# A nanobody against trypanosomatid superoxide dismutase

A phenylalanine on a surface loop marked this site on superoxide dismutase from Trypanosomatidae, offering an aromatic ring among charged neighbours. All structures and outcomes described here were predicted by computation, and none was measured in an experiment.

Target sequence: MPLLSSYQIRVHYSRHHRAYVDKLNQLIEGTDLYGKQLDEIVVTAANDKALTGVFNNAAQHYNHSFFWKCIQPCGSNIPPDLSAAVSAQYGSVEAFEEKFLNAAQNLFGSGWVYWVYDFETSSFDIISYSNAGCPLTNPNYVPLLCVDVWEHAYYIDYENNRAQYLSKYFDVVDWHWAERHWKRATKQPYEEMNWW

Starting nanobody: QVQLQESGGGLVQAGGSLRLSCAASGSTYRIPMMGWYRQAPGKQRELVAVIQGPRKSEADSVKGRFTISRDNAKNTVYLQMDSLRPEDTAVYYCNAEYRSDDSPPYWGQGTQVTVSS

A model of the two together, with the target as the first chain:
């Protein structure tokens, strides 16, 4: 994959993402949260200080799972309906990409940058989250894309060069993933047969 | 884990009213996206009404006649159907969606609404 080597992906998944999953499972074993959907676990834990460990691990599991789904080898072209909507709000797809990457470059410390659809405004937004922050905690947000800017996401391949990592992000974006979520959120017809 | 149970369907004369209910069980968490779809024989399933976060809306074909509402204390949504027409005849399905990327929408079994002329 042009963004990340196979080795970088394996270390990121096996050492970091897997650890969040394992810790989450340990924390919810024997509790009322066991067997619940991840969305429900994240939101429930966000509202209870006694569940901060559950929140951090559940939110990071969500963030990493979503990130892996956002990217694929060779990426994709942006579909016409999504391209039109993005261009209407941002001026062009390229202008959106620049704004998204600038937010990710300028995020201080570790975290995530999400592109979301906001039910309240009926529009797109770009939201930066520190550490384990997660858009599921706002009931108005539907996540469309995200990028991981924790150093462990790119350090093997890029060391401290976040800008070079980010410069390749949209080369591997699966825009069809984003469009599926946007059309679900806006209740437009979408082609389920084309979800590769 | 979440199960959806529709009720309130039946046979009604044109101009009549029905109220559909959909109860979500298996969770006390308020599901952020719930709604109603319908499917007439030989046609594709179409959206009728939905609650998405703080917003609710009805499809143009039923606007002014159908009203979606939610019990604030429960994961239960209602569809009040007034001024029913024969073209409203369909199986009505309750739908619930989490925002999780891997979860398919949950669907109820459906309830038949038949509007006679």
């Amino acid at each position: 994959m042009p963004l990340l080597s196979s080795y970088q992906i394996r270390v990121h998944y096996s050492r970091h993402h897997r650890a969040y999953v394992d810790k989450l499972n340990q924390l919810i074993e024997g509790t009322d949260l066991y067997g619940k959907q991840l969305d429900e676990i994240v939101v429930t834990a966000a509202n209870d200080k006694a569940l901060t460990g559950v929140f951090n691990n559940a939110a990071q599991h969500y963030n990493h799972s979503f990130f892996w789904k956002c990217i694929q080898p060779c990426g994709s072209n942006i579909p016409p309906d999504l391209s039109a909507a993005v261009s209407a709000q941002y001026g062009s797809v390229e202008a959106f990409e620049e704004k998204f990457l600038n937010a990710a470059q300028n995020l201080f410390g570790s975290g995530w940058v999400y592109w979301v659809y906001d039910f309240e405004t009926s529009s797109f937004d770009i939201i930066s989250y520190s550490n384990a922050g997660c858009p599921l905690t706002n009931p108005n947000y539907v996540p469309l894309l995200c990028v991981d800017v924790w150093e462990h996401a790119y350090y093997i391949d890029y060391e401290n060069n976040r800008a070079q990592y980010l410069s390749k992000y949209f080369d591997v974006v699966d825009w069809h993933w984003a469009e599926r979520h946007w059309k679900r959120a806006t209740k437009q017809p979408y082609e389920e047969m084309n979800w590769w | 884990q979440v199960q959806l149970q529709e009720s309130g369907g039946g046979l009604v004369q044109a101009g009549g009213s029905l109220r559909l209910s959909c109860a979500a069980s298996g969770s006390t968490y308020r599901i952020p996206m719930m709604g109603w779809y319908r499917q007439a024989p030989g046609k594709q399933r179409e959206l009728v009404a939905v609650i998405q976060g703080p917003r609710k809306s009805e499809a143009d074909s039923v606007k002014g006649r159908f009203t979606i509402s939610r019990d604030n204390a429960k994961n239960t949504v209602y569809l009040q159907m007034d001024s029913l027409r024969p073209e409203d005849t369909a199986v009505y399905y309750c739908n619930a969606e989490y925002r999780s990327d891997d979860s398919p929408p949950y669907w109820g079994q459906g309830t038949q609404v038949t509007v006679s002329s």

Residues are numbered sequentially along each chain, without an antibody numbering scheme. The phenylalanine, target F119, lay against the binder's CDR1 and CDR2 loops. CDR1 also met the target's acidic D39 and E40, while CDR3 reached its basic R184 and K187. Each trial made one mutation in the parent sequence, meaning the best design up to that point.

## The loops around target F119

Trial 1, M33V in CDR1, gave a poorer predicted binder. The methionine had rested against target F119, and with valine no reliable binding pose emerged. A short, branched side chain probably could not match methionine's flexible reach, and M33 was kept.

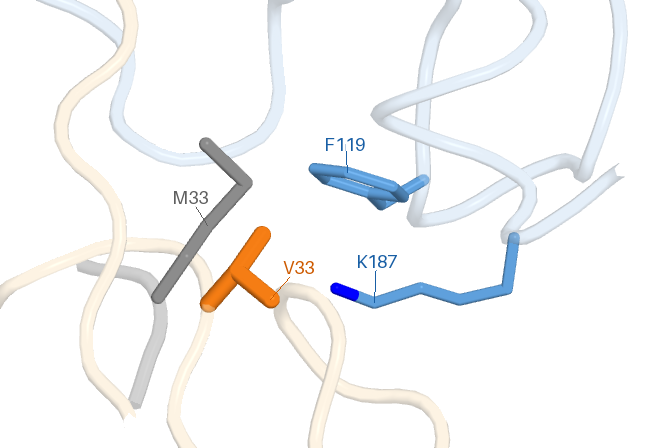
M33V beside target F119 and K187, with the old side chain in gray, the new one in orange and the target's residues in blue. Each close-up shows one of several predicted models, with close polar atoms joined by dashes; the text goes by what most predictions agree on, which may be fewer bonds.

In trial 2, the CDR2 mutation G53L came out far behind in the prediction. Glycine had only grazed target F119 and P139, yet the leucine variant could not be placed with confidence. Glycine may have mattered for its small size or for the backbone angles it allows.

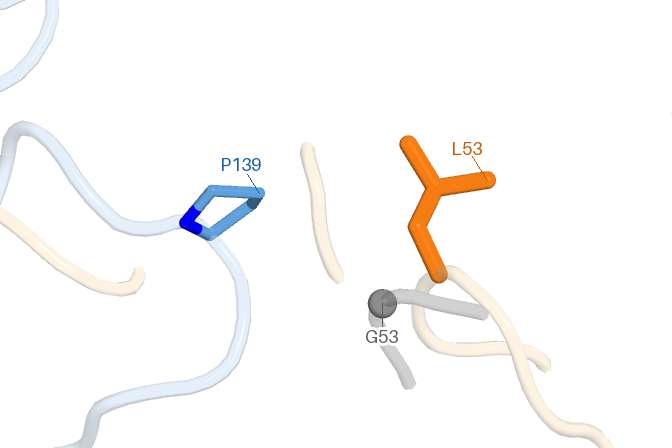
G53L near target P139, with the variant laid onto the parent's pose.

## CDR3 between target D39 and R184

Trial 3 introduced S100Y into CDR3 and greatly underperformed in silico. Serine had made glancing contact with target D39, Y62 and R184, whereas tyrosine left the pose uncertain. The large ring plausibly lacked room, and the starting design remained the parent sequence.

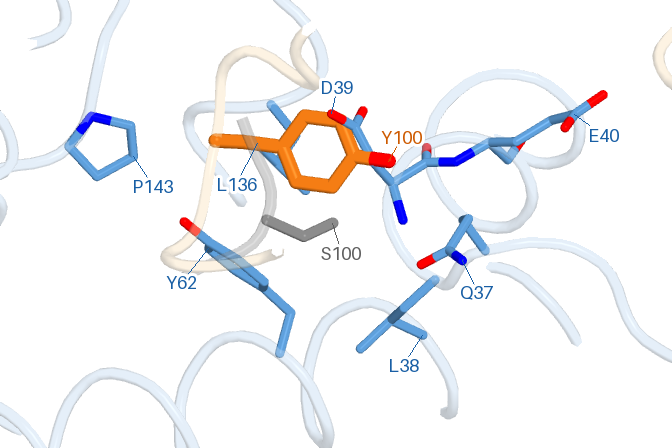
S100Y laid onto the parent's pose, among target residues including D39, Y62 and L136.

Trial 4 changed the adjacent residue with R99F and produced a far better predicted binder. Arginine had formed a salt bridge and a backbone hydrogen bond with target D39, bonded to the backbone of L136, N138 and Y141, and leaned on L136 and V142. Phenylalanine instead nestled against target F119, V142, R184 and A185. Elsewhere, binder T28 replaced S27 as a hydrogen-bond partner of target E40, binder R30 bonded to target N140, and binder Y98 lost its packing against target Q37 and D39.

Burying a charge carries a desolvation cost that even several hydrogen bonds may not repay. Covering a largely nonpolar patch probably served better here, though the CDR1 adjustments may have contributed. R99F entered the parent sequence.

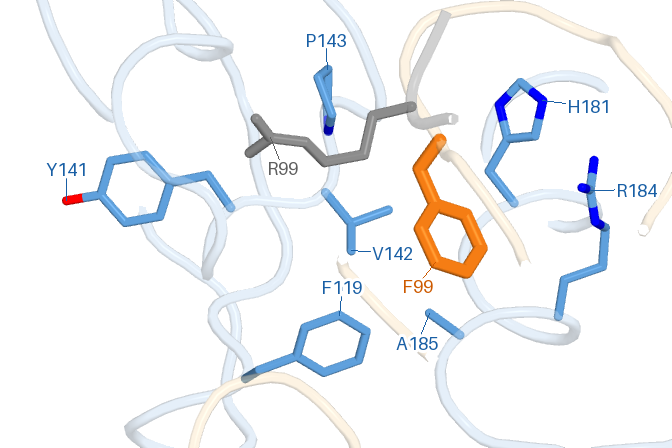
R99F among target residues including F119, V142, R184 and A185.

With F99L, trial 5 came out ahead of that new parent in the prediction. Leucine touched the same target residues as phenylalanine, while binder S100 shifted its packing from target D39 to Y62. The patch evidently did not require an aromatic ring, and the smaller side chain may have let the loop settle more comfortably. L99 was carried forward.

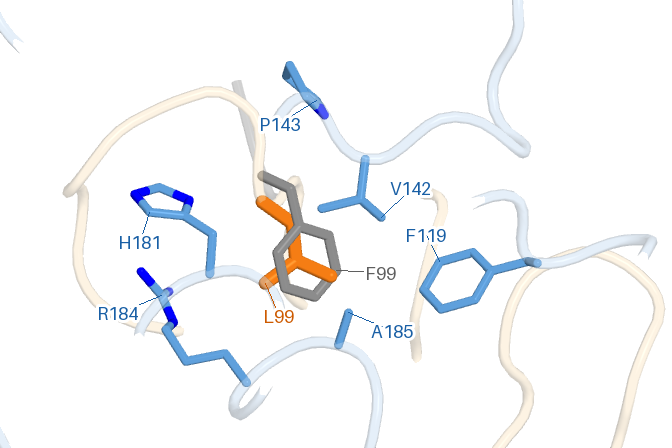
F99L with the surrounding target residues, including F119, V142, R184 and A185.

Trial 6, P105K farther along CDR3, yielded a much poorer predicted binder. Proline had only brushed target R184, and no dependable pose was found with lysine. Losing proline's backbone restraint could have loosened the loop, and a positive charge near R184 may have added repulsion.

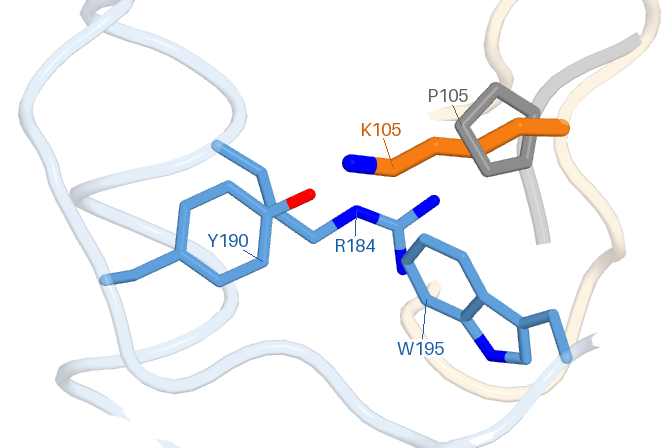
P105K laid onto the parent's pose near target R184, Y190 and W195.

The CDR3 mutation S100G fell far behind in the prediction in trial 7. In this parent, serine hydrogen-bonded to target D39 and lay against Y62, to which its backbone also bonded. Glycine kept only the backbone bond. Binder R30 gained a salt bridge to target D39 but lost its packing on P139, and CDR2 lost contacts with target A85's neighbourhood, namely the A185 backbone and F119. Together with S100Y, this suggested a position suited to a small polar side chain.

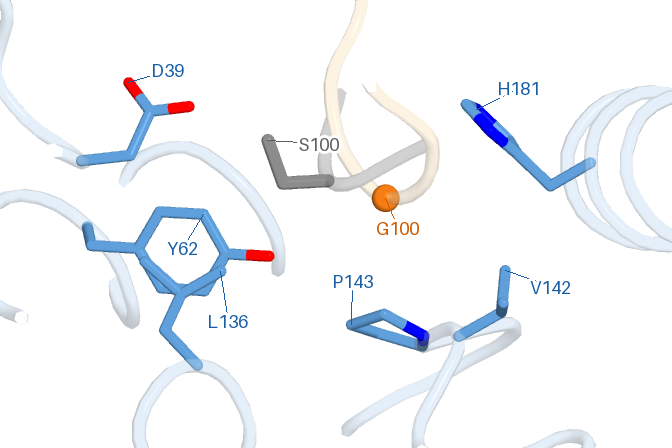
S100G near target residues including D39, Y62 and L136.

## The target's charged helices

In trial 8, Y29F in CDR1 underperformed by a wide margin in silico. Both rings lay against target D39, E40 and V43, so the direct contacts did not explain the result. Binder P54 and S100 lost their packing against target F119 and Y62, respectively, which hinted that removing the hydroxyl altered how the nanobody sat.

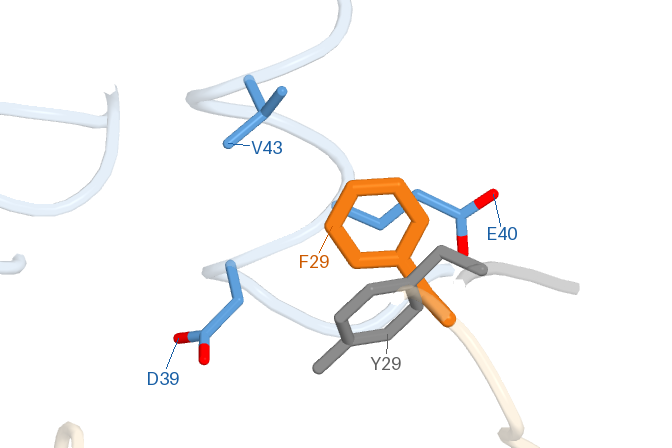
Y29F against target D39, E40 and V43, with the old binder laid onto the new pose.

Trial 9 shortened an acidic CDR3 residue with E97D and gave a poorer predicted binder. Glutamate had formed salt bridges with both target R184 and K187, but aspartate reached only R184. New contacts, including a salt bridge from binder D101 to target K69, came with losses such as binder M33 against target F119 and binder L99 against target V142. Glutamate's extra methylene probably let it serve both basic residues without disturbing nearby packing.

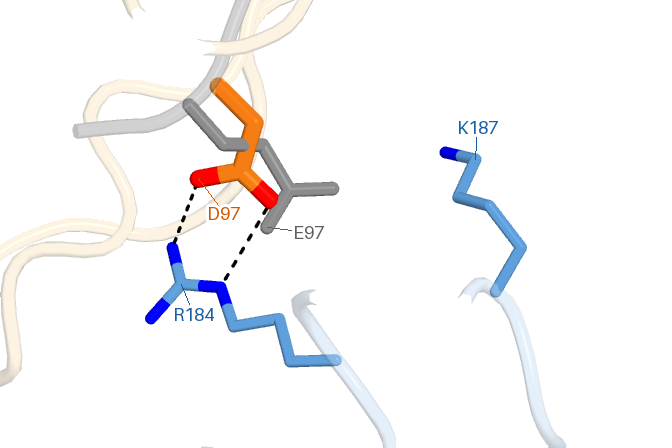
E97D beside target R184 and K187.

## The target's F119 and N140 loops and the A185 backbone

Trial 10 repeated G53L, now in the parent sequence containing L99, and it finished far behind in the prediction. Glycine had lightly touched target F119 and N140, whereas leucine grazed only N140. Binder Q52 lost its hydrogen bond to the target A185 backbone, and binder P54 and S100 lost their packing against target F119 and Y62. Losses on both sides of position 53 suggested a distorted CDR2 turn.

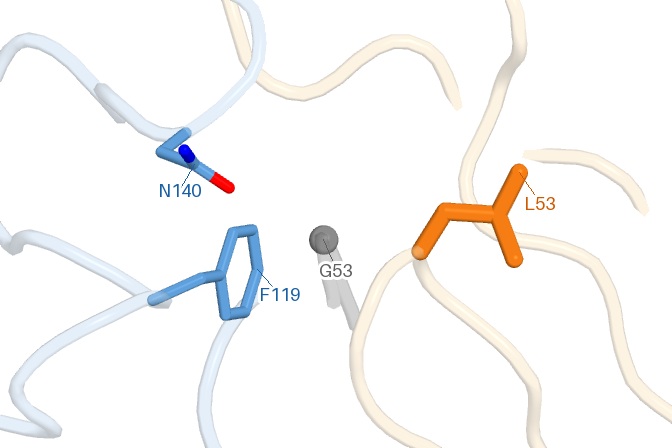
G53L beside target F119 and N140.

A far poorer predicted binder resulted from Q52L, the CDR2 mutation of trial 11. Glutamine had both rested on target F119 and hydrogen-bonded to the backbone of A185. Leucine, whose side chain cannot make that bond, gave no trustworthy pose.

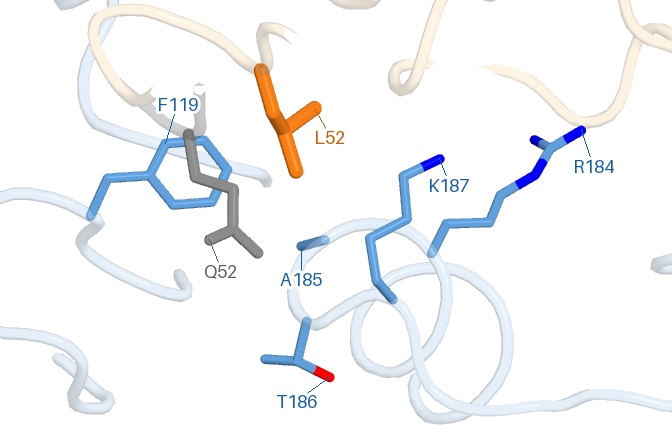
Q52L among target residues including F119, A185 and K187.

Trial 12 tested Q52T, which also underperformed heavily in silico. Threonine retained the contact with target F119 but made no bond to A185. The two substitutions implied that this position needed both length and a polar tip, so Q52 stayed.

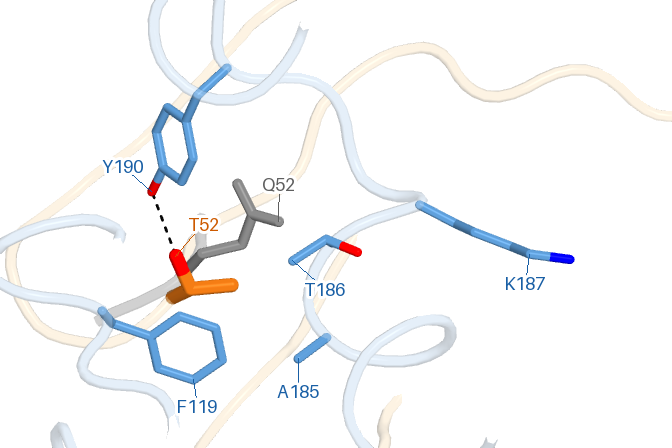
Q52T with nearby target residues, including F119, A185 and T186.

R30N in CDR1 came out behind in the prediction in trial 13. Arginine had lain against target P139, which asparagine only skimmed. The long side chain was probably useful as a packing surface, although an effect of the lost charge could not be excluded.

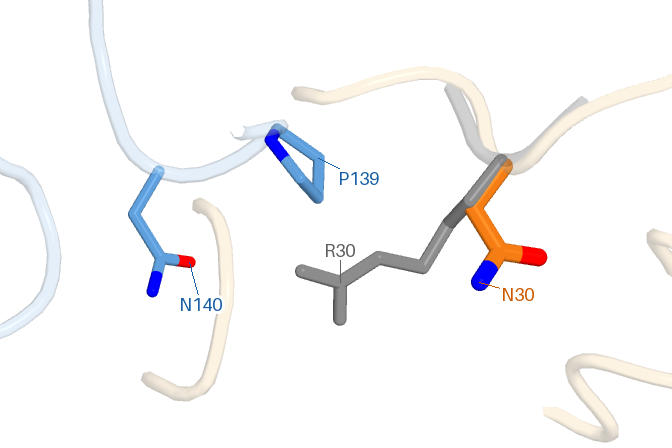
R30N near target P139 and N140.

Trial 14 placed G53P in CDR2 and made a much poorer predicted binder. Proline kept only a faint contact with target N140. Although binder R30 gained a hydrogen bond to the target L136 backbone, binder Q52, P54 and S100 lost the same contacts as in trial 10. Similar losses from two such different residues supported the idea that the turn depended on glycine.

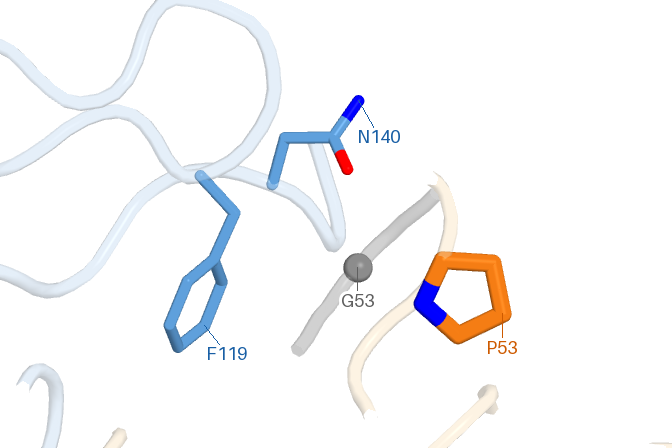
G53P beside target F119 and N140.

## CDR3 near target R184 and W195

In trial 15, P105L in CDR3 trailed far behind the parent sequence in the prediction. Proline's slight contact with target R184 disappeared, leucine found no stable partner, and binder S100 lost its packing against target Y62. Since both lysine and neutral leucine fared badly, charge repulsion alone could not account for this position. Proline more likely helped hold CDR3 in shape.

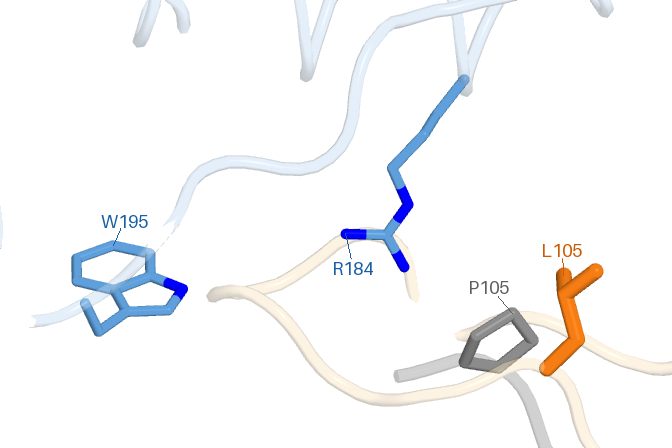
P105L near target R184 and W195.

## The interface as a whole

The best design came from trial 5 and differed from the start only by R99L, reached by way of phenylalanine. It was a far better predicted binder than the starting nanobody, with a confidently modelled interface.

Final nanobody: QVQLQESGGGLVQAGGSLRLSCAASGSTYRIPMMGWYRQAPGKQRELVAVIQGPRKSEADSVKGRFTISRDNAKNTVYLQMDSLRPEDTAVYYCNAEYLSDDSPPYWGQGTQVTVSS

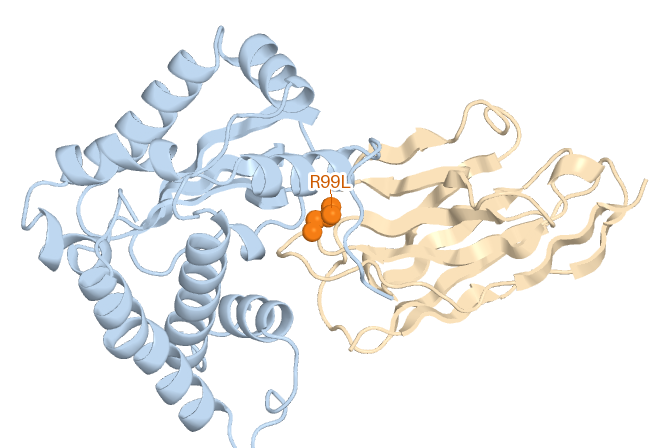
The final complex, with the target in pale blue, the binder in pale orange and the side chain changed by R99L as orange spheres.

The predictions favored a hydrophobic residue at binder position 99, facing target F119, V142, R184 and A185, with leucine ahead of phenylalanine and arginine far behind. Around it they favored side chains with reach: binder M33 against target F119, binder Q52 bonded to the target A185 backbone, binder E97 spanning target R184 and K187, and binder R30 against target P139. They also preferred tyrosine at binder position 29, against target D39, E40 and V43, and a small polar serine at binder position 100, between target D39 and Y62.

The changes to avoid, on these predictions, were shortening those long side chains, removing the polar groups of binder Y29, Q52 or S100, and putting a bulky ring at position 100. Binder G53 and P105 were also best left alone, probably because they shaped their loops even while scarcely touching the target.